# Substitutions in a minibinder against UreE

The target was urease accessory protein UreE from Nostoc punctiforme.

Target sequence: MLTFTQLKPPNGDATVTFTLALTAEERTRSRHRFETEDGKVVFLHLPRGTVLHDGDILLEETHNSLIRIIAKPELVVTAFAQTPLLLLRAAYHLGNRHVPVEITPTYLRFSSDSVLRAMLEQLGLEVKEEILPFQPELGAYGQHHHAH

Starting minibinder sequence: MESLKNSPNVKKIRALIEKALKEGTVKNQDIEYAIKEIAKKMKGVTEEEVKAAIEILREAIKKQ

This is the structural model for those sequences.
Amino acid sequence: MLTFTQLKPPNGDATVTFTLALTAEERTRSRHRFETEDGKVVFLHLPRGTVLHDGDILLEETHNSLIRIIAKPELVVTAFAQTPLLLLRAAYHLGNRHVPVEITPTYLRFSSDSVLRAMLEQLGLEVKEEILPFQPELGAYGQHHHAH
Amino acid sequence: MESLKNSPNVKKIRALIEKALKEGTVKNQDIEYAIKEIAKKMKGVTEEEVKAAIEILREAIKKQ
Repeated sequence: MLTFTQLKPPNGDATVTFTLALTAEERTRSRHRFETEDGKVVFLHLPRGTVLHDGDILLEETHNSLIRIIAKPELVVTAFAQTPLLLLRAAYHLGNRHVPVEITPTYLRFSSDSVLRAMLEQLGLEVKEEILPFQPELGAYGQHHHAH
Repeated sequence: MESLKNSPNVKKIRALIEKALKEGTVKNQDIEYAIKEIAKKMKGVTEEEVKAAIEILREAIKKQ
């Protein structure tokens, strides 16, 4: 059983021992037990509040193994708006509900939820469901990042 | 079962997975896992519908 304790600088050429595919929510679990695709049990023991991104490299505590994090595709809603203001309003309403949301100039993306989808449709956004990885916006000063 | 093939839930799962396979965001080896994760999010999907979706998609891939 291997424990990974250090987040290393990105290195696309690193020879990794394992890969670990994690959803956006799972990438917020800095101290947690996971299984790799081939059934290997690994532990993450990173500083609390560490959020992992696609491509991150973790070093095992005895320095013998590297693991690469892969953002796992998951069922998401992608929302588009006719105007930038409508997109901003949608982000505000999602934020008020403590929804982890990926924010871009042209779309919002969040883990699929039928109530949230209906809310955005009622506000006038175009939404679609799809299977994609996503990276939610980090909360400023711990804005409810971990209160959910 | 052919009646489960026409289930709205099974049709939706098939459409999502087939699109993801075409786009490369889901691999053939991950189909069963992806179907189960989708079913959790959709709510109201029966175990029989999950099994039907898995079997239909495995058969479709086997015939490619």

All structures and binding outcomes described here were computed, and none was measured.

## p.Thr25Ile/p.Asp30Tyr/p.Met42Thr

The candidate p.Thr25Ile/p.Asp30Tyr/p.Met42Thr was computed to be unfavorable relative to the starting design. It made a binder loop more hydrophobic and removed a negative charge and a methionine from helix 3. Neither design could be placed reliably on the target, so contacts offered no explanation. The starting design remained the baseline.

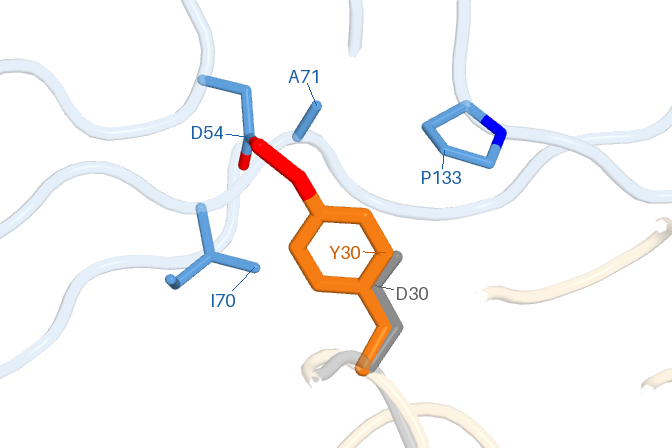
The p.Asp30Tyr site, with the old binder laid onto the new pose, shows the old side chain in gray, the new in orange, and target Asp54, Ile70, Ala71 and Pro133 in blue. In every panel, a dashed line is a polar contact in that particular model; the text counts only contacts that most of the models share.

## p.Lys19Asn/p.Tyr33Trp/p.Glu37His

Together, p.Lys19Asn/p.Tyr33Trp/p.Glu37His were computed to be strongly favorable, and this candidate became the baseline. A well-defined pose appeared. On binder helix 3, Trp33 lay against target Thr23 and Lys72, while His37 met target Glu74 and Leu75 and hydrogen-bonded to the Leu75 backbone. Binder Asn19, on helix 2, made no lasting contact.

The larger ring at position 33 may have buried more surface, and removing the binder's glutamate may have relieved repulsion from target Glu74. The gain could not be assigned to any one substitution.

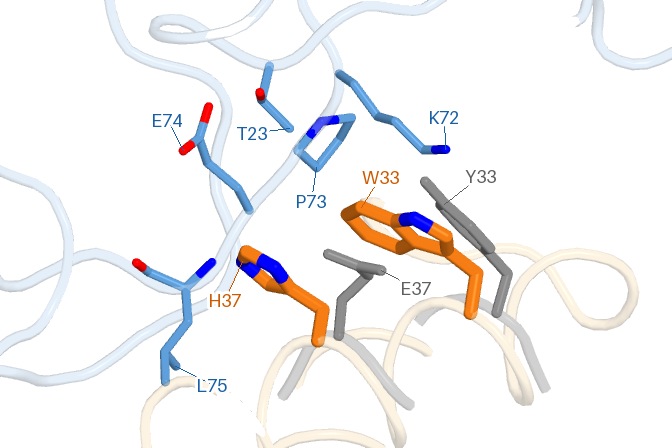
The substitutions p.Tyr33Trp/p.Glu37His appear with target Thr23, Lys72, Pro73, Glu74 and Leu75.

## p.Glu2Leu

On helix 1, p.Glu2Leu was computed to be neutral and was not kept. Neither the charged glutamate nor the nonpolar leucine engaged the target. Elsewhere, binder Thr25 lost its contact with target Pro73 at no evident cost.

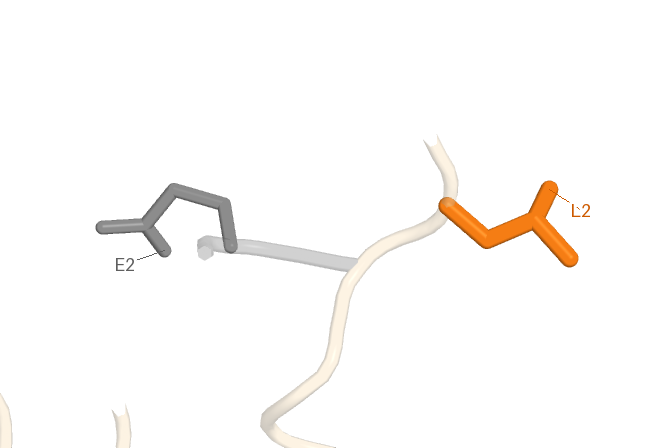
The p.Glu2Leu site is shown with the old binder laid onto the new pose and no target residue close enough to draw.

## p.Trp33Glu

The computed effect of p.Trp33Glu was strongly unfavorable. The glutamate still touched target Lys72 and formed a salt bridge with it, but gave up the tryptophan's contact with target Thr23 and brought a negative charge near target Glu37. Other contacts shifted too: binder His37 stopped packing against target Leu75, and target Ile131 exchanged binder Val26 for Leu16 and Ile17.

A salt bridge apparently could not make up for the lost aromatic surface and the nearby like charge. Trp33 stayed.

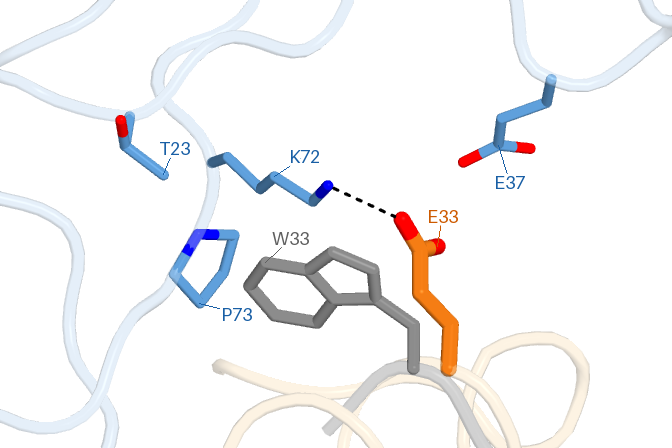
Target Thr23, Glu37, Lys72 and Pro73 are drawn around p.Trp33Glu.

## p.His37Trp

The single substitution p.His37Trp was computed to be strongly unfavorable and was dropped. Histidine had fitted against target Glu74 and Leu75 and bonded to the strand's backbone, whereas with tryptophan the binder had no dependable pose. Hydrogen bonds require a particular distance and angle, and the bulkier indole probably could not take up the same position.

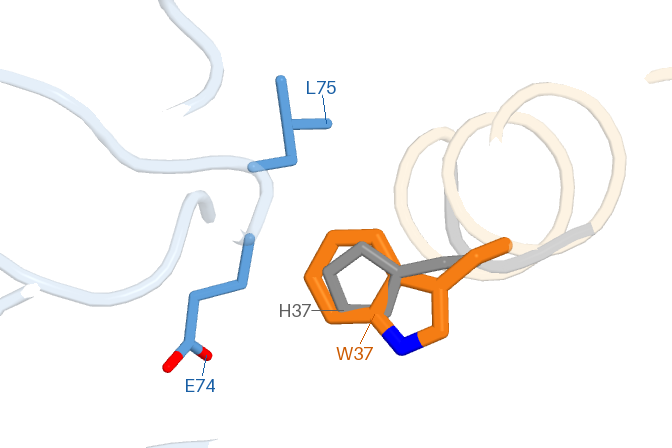
The substitution p.His37Trp is shown beside target Glu74 and Leu75.

## p.Thr25Val/p.Gln29Ser/p.Leu57Met

The combination p.Thr25Val/p.Gln29Ser/p.Leu57Met was computed to be neutral, leaving the baseline in place. In the binder loop, Thr25 had touched target Pro73 and hydrogen-bonded to the backbone of target Ile131. Valine, similar in shape but nonpolar, instead rested against target Pro73 and Leu132, while binder Val26 lost its contact with Ile131. Binder Ser29 gave up a marginal contact with target Glu37, and position 57 stayed out of the interface. Gains and losses may have canceled.

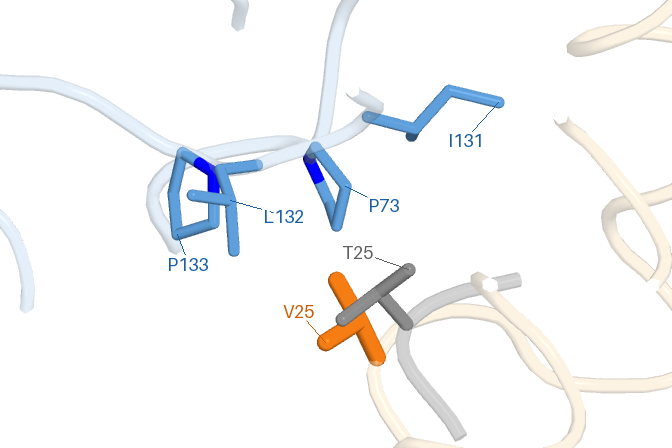
Target Pro73, Ile131, Leu132 and Pro133 accompany p.Thr25Val.

## p.Val26Phe/p.His37Ile/p.Ile38Gln

For p.Val26Phe/p.His37Ile/p.Ile38Gln, the computed outcome was strongly unfavorable. In the baseline, binder Val26 and Ile38 both met target Ile131, and binder His37 and Ile38 met target Leu75. The candidate had no reliable placement and was set aside. Extra bulk in the loop, loss of the histidine ring or a polar amide on a hydrophobic patch could each have contributed.

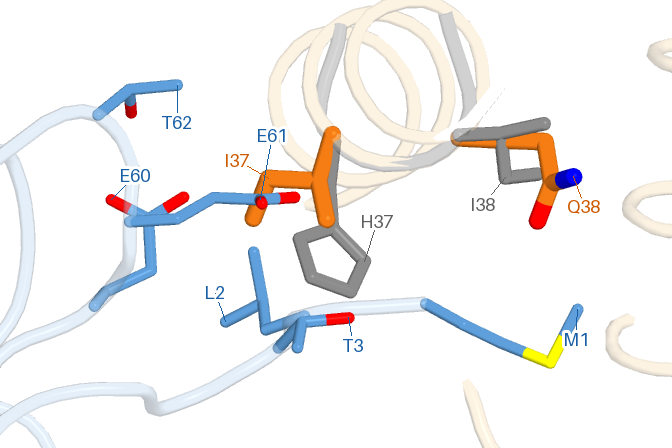
With the old binder laid onto the new pose, p.His37Ile/p.Ile38Gln appear with target Met1, Leu2, Thr3, Glu60, Glu61 and Thr62.

## p.Ser3Pro/p.Thr46Ser/p.Leu57Met

Introducing p.Ser3Pro/p.Thr46Ser/p.Leu57Met was computed to be neutral, and none was retained. These binder positions, in helix 1, a loop and helix 4, had no persistent target contact before or after. Even proline was tolerated, perhaps because it disturbs a helix least near its start.

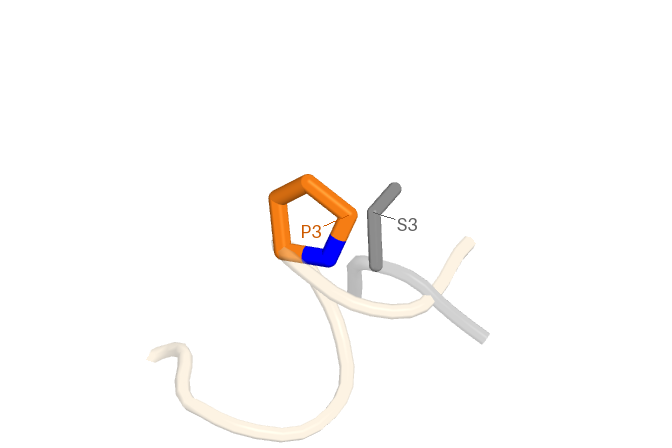
The p.Ser3Pro site has no target residue near enough to be drawn.

## p.Leu16Val

Shortening a helix 2 side chain through p.Leu16Val was computed to be unfavorable. Leucine had reached target Leu75 and Glu129, while valine met target Ile131 instead. Binder Trp33 also lost target Thr23, and binder Thr25 lost target Pro73. Leucine's longer reach, and possibly its greater preference for helices, seemed to suit the site better, and it remained in the baseline.

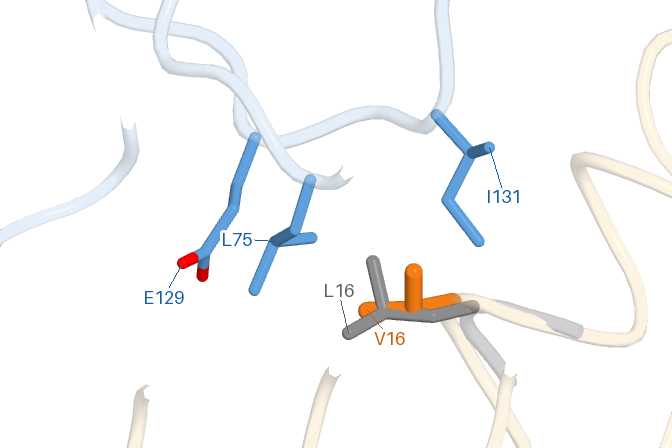
The substitution p.Leu16Val appears with target Leu75, Glu129 and Ile131.

## p.Leu16Asn/p.Ala20Tyr/p.Trp33Glu

The candidate p.Leu16Asn/p.Ala20Tyr/p.Trp33Glu was computed to be strongly unfavorable and was discarded. Its pose was uncertain. It put a polar group where binder Leu16 had met target Leu75, a large ring where binder Ala20 had met target Ile131, and a charge where the indole had met target Thr23 and Lys72. Since p.Trp33Glu was already very costly alone, the result said little about the other substitutions.

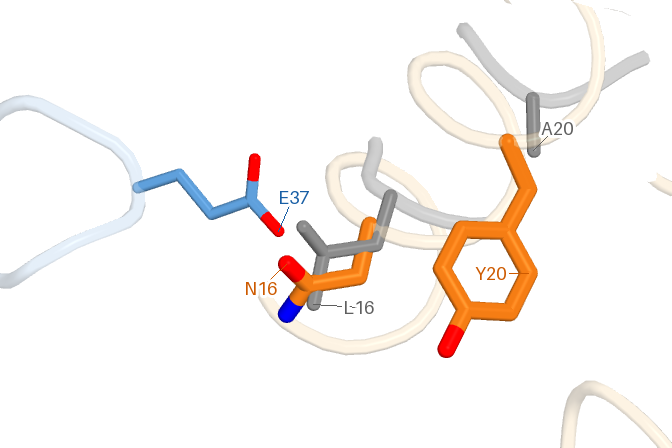
Target Glu37 is drawn with p.Leu16Asn/p.Ala20Tyr, the old binder laid onto the new pose.

## p.Asn28Lys

Adding a positive charge with p.Asn28Lys had a neutral computed effect. Neither residue at this helix 3 position held a target contact. Binder Lys41 gained packing and a backbone hydrogen bond with target Ser112, while binder Thr25 left target Pro73. The baseline was unchanged.

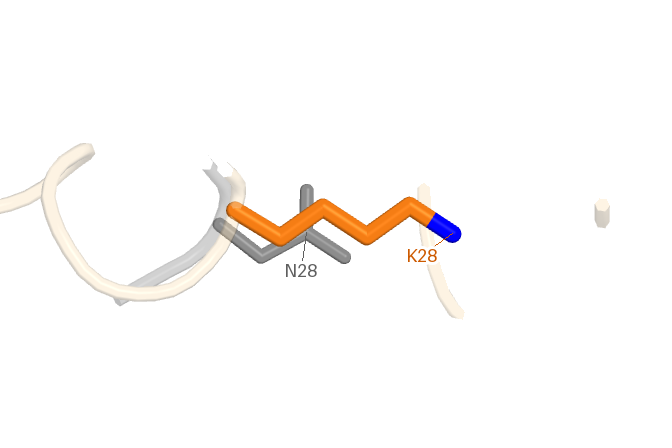
The substitution p.Asn28Lys is shown with no target residue in drawing range.

## p.Ala60Ile

In helix 4, p.Ala60Ile was computed to be neutral and was not adopted. Neither alanine nor isoleucine engaged the target, so the added hydrophobic surface presumably had nothing there to cover.

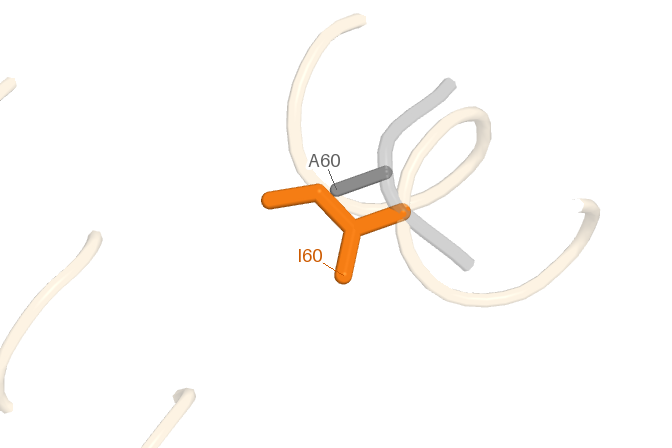
No target residue lies close enough to appear with p.Ala60Ile.

## p.Ser3Pro/p.Ile17Leu/p.His37Asn

The set p.Ser3Pro/p.Ile17Leu/p.His37Asn was computed to be strongly unfavorable, so the baseline stood. Binder Asn37 only grazed target Thr23, losing the histidine's packing against target Glu74 and Leu75 and its backbone hydrogen bond. Binder Leu17 met target Ile131 more fully than isoleucine had, and Pro3 made no contact. The lost strand contacts were a plausible cause, although the effect of position 37 was not separated from that of position 17.

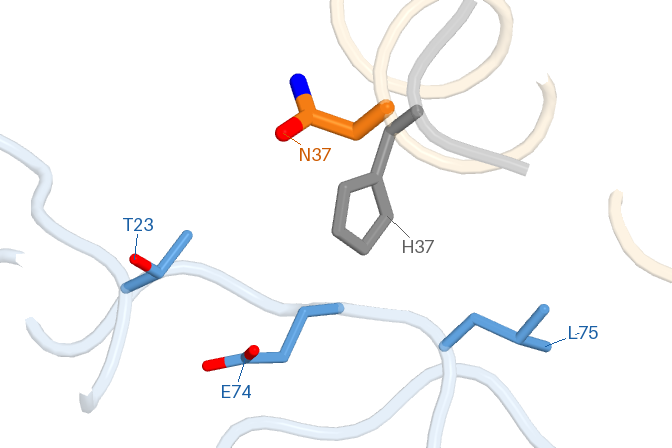
Target Thr23, Glu74 and Leu75 are shown around p.His37Asn.

## p.Ala20Phe/p.His37Trp/p.Lys41Asn

With p.Ala20Phe/p.His37Trp/p.Lys41Asn, the computed result was strongly unfavorable, and nothing was carried forward. No trustworthy pose remained. Large rings replaced binder Ala20, which had sat against target Ile131, and binder His37. The shorter asparagine replaced binder Lys41, which had lain along target Leu75 and hydrogen-bonded to target Ser111. Given its earlier result, p.His37Trp alone could have accounted for the decline.

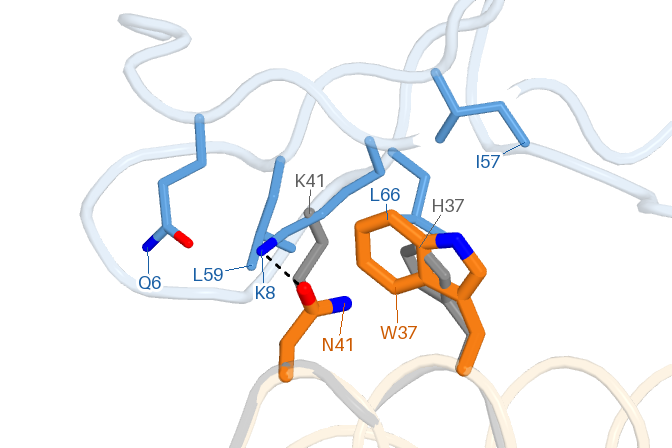
The old binder is laid onto the new pose to show p.His37Trp/p.Lys41Asn with target Gln6, Lys8, Ile57, Leu59 and Leu66.

## p.Val26Leu

Lengthening a loop side chain through p.Val26Leu was computed to be favorable, and the candidate became the baseline. The local contacts did not explain this, since leucine only brushed target Ile131, against which valine had packed. Elsewhere, binder Trp33 gained contact with target Glu74, and binder Thr25 lost target Pro73. A small adjustment in how the binder sat may have been responsible.

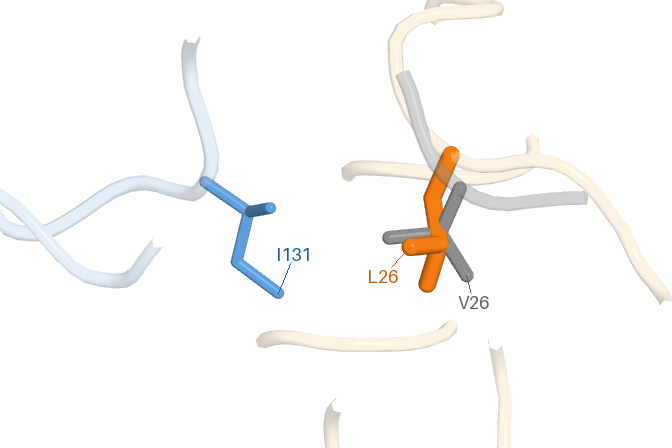
The substitution p.Val26Leu is drawn beside target Ile131.

## p.His37Asn/p.Ile38Ala/p.Lys63Arg

Against the new baseline, p.His37Asn/p.Ile38Ala/p.Lys63Arg was computed to be neutral and was not kept. This time binder Asn37 preserved both the contact with target Glu74 and the hydrogen bond to the backbone of target Leu75. Binder Ala38 still touched Leu75, and position 63 remained out of contact. Binder Leu16 and Ile17 gained target Ile131, and binder Lys41 formed a salt bridge with target Glu74.

Asparagine at position 37 was therefore tolerated in one setting. The smaller neighbor at position 38, or the leucine now at position 26, may have let it reach the strand.

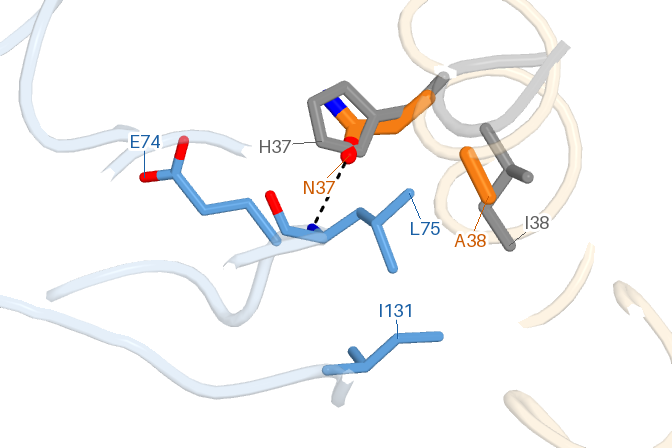
Target Glu74, Leu75 and Ile131 appear with p.His37Asn/p.Ile38Ala.

## p.Trp33Tyr

Restoring the original residue with p.Trp33Tyr was computed to be unfavorable. Tryptophan had spanned target Thr23, Lys72 and Glu74. Tyrosine kept only Lys72 among these, though it added a hydrogen bond to the backbone of target Pro73, and binder Glu23 gained a salt bridge with target Lys128. As with glutamate at this position, new polar contacts seemed to be worth less than the broad indole surface. Trp33 was retained.

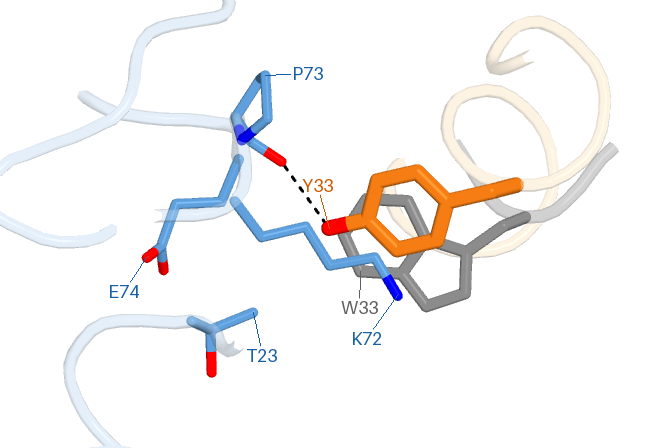
The substitution p.Trp33Tyr is shown with target Thr23, Lys72, Pro73 and Glu74.

## p.Thr25Val/p.Gln29Ser/p.Ile38Val

The combination p.Thr25Val/p.Gln29Ser/p.Ile38Val was computed to be favorable and was carried forward. Binder Val25 gave up the threonine's hydrogen bond to the backbone of target Ile131, kept target Leu132 and added target Pro73, which binder Leu26 now also met. Binder Val38 touched both target Leu75 and Ile131, where isoleucine had touched only Leu75. Binder Ser29 lost the glutamine's hydrogen bond to target Glu37. Elsewhere, binder Leu16 left target Glu129, and binder Glu23 no longer lay near the like charge of target Glu130.

Better hydrophobic fit may have outweighed the lost hydrogen bonds. The substitutions at 25 and 29 had appeared in a neutral candidate, which suggested a role for Val38, but the different baseline left that uncertain.

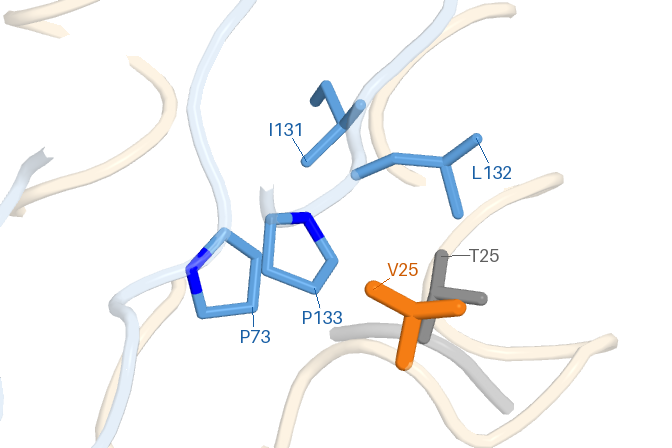
Target Pro73, Ile131, Leu132 and Pro133 are drawn around p.Thr25Val.

## The resulting design

The best design overall carried p.Lys19Asn/p.Thr25Val/p.Val26Leu/p.Gln29Ser/p.Tyr33Trp/p.Glu37His/p.Ile38Val. It was computed to be strongly favorable relative to the start, and its interface was predicted with confidence.

Its sequence was: MESLKNSPNVKKIRALIENALKEGVLKNSDIEWAIKHVAKKMKGVTEEEVKAAIEILREAIKKQ

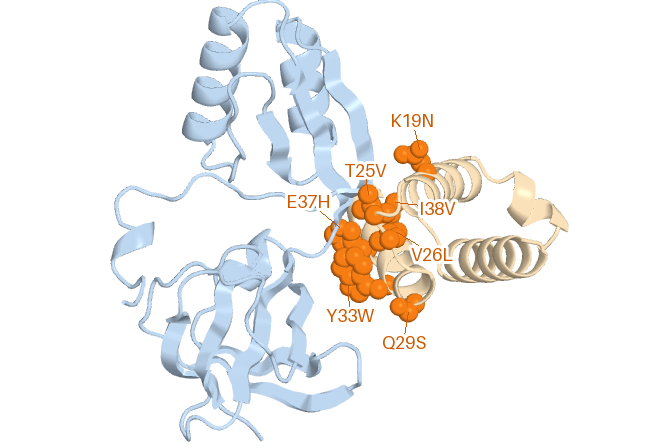
The whole complex shows the target in pale blue, the binder in pale orange, and side chains that differ from the start as orange spheres.

## What the predictions favored against UreE

The predictions favored an interface built on binder helix 3. Position 33 did best with tryptophan, spread across target Thr23, Lys72 and Glu74. Position 37 called for a compact polar side chain and a hydrogen bond to the backbone of target Leu75, which histidine supplied and asparagine managed in only one setting.

Around these, the favored design covered target Pro73, Leu75, Ile131 and Leu132 with aliphatic side chains: binder Leu16, Ala20, Val25, Leu26 and Val38. At the edges, binder Lys12 and Lys27 formed salt bridges with target Glu129 and Glu37, respectively, and binder Lys41 hydrogen-bonded to target Ser111 and Ser112, although none of these lysines was tested alone.

The clearest things to avoid in the binder were glutamate at 33 and tryptophan at 37, followed by tyrosine at 33 and valine at 16. Aromatic rings at 20 or 26 and polar residues at 16 or 38 were suspect, but occurred only alongside other substitutions. Changes away from the interface, at positions 2, 3, 28, 46, 57 and 60, offered no predicted gain in binding.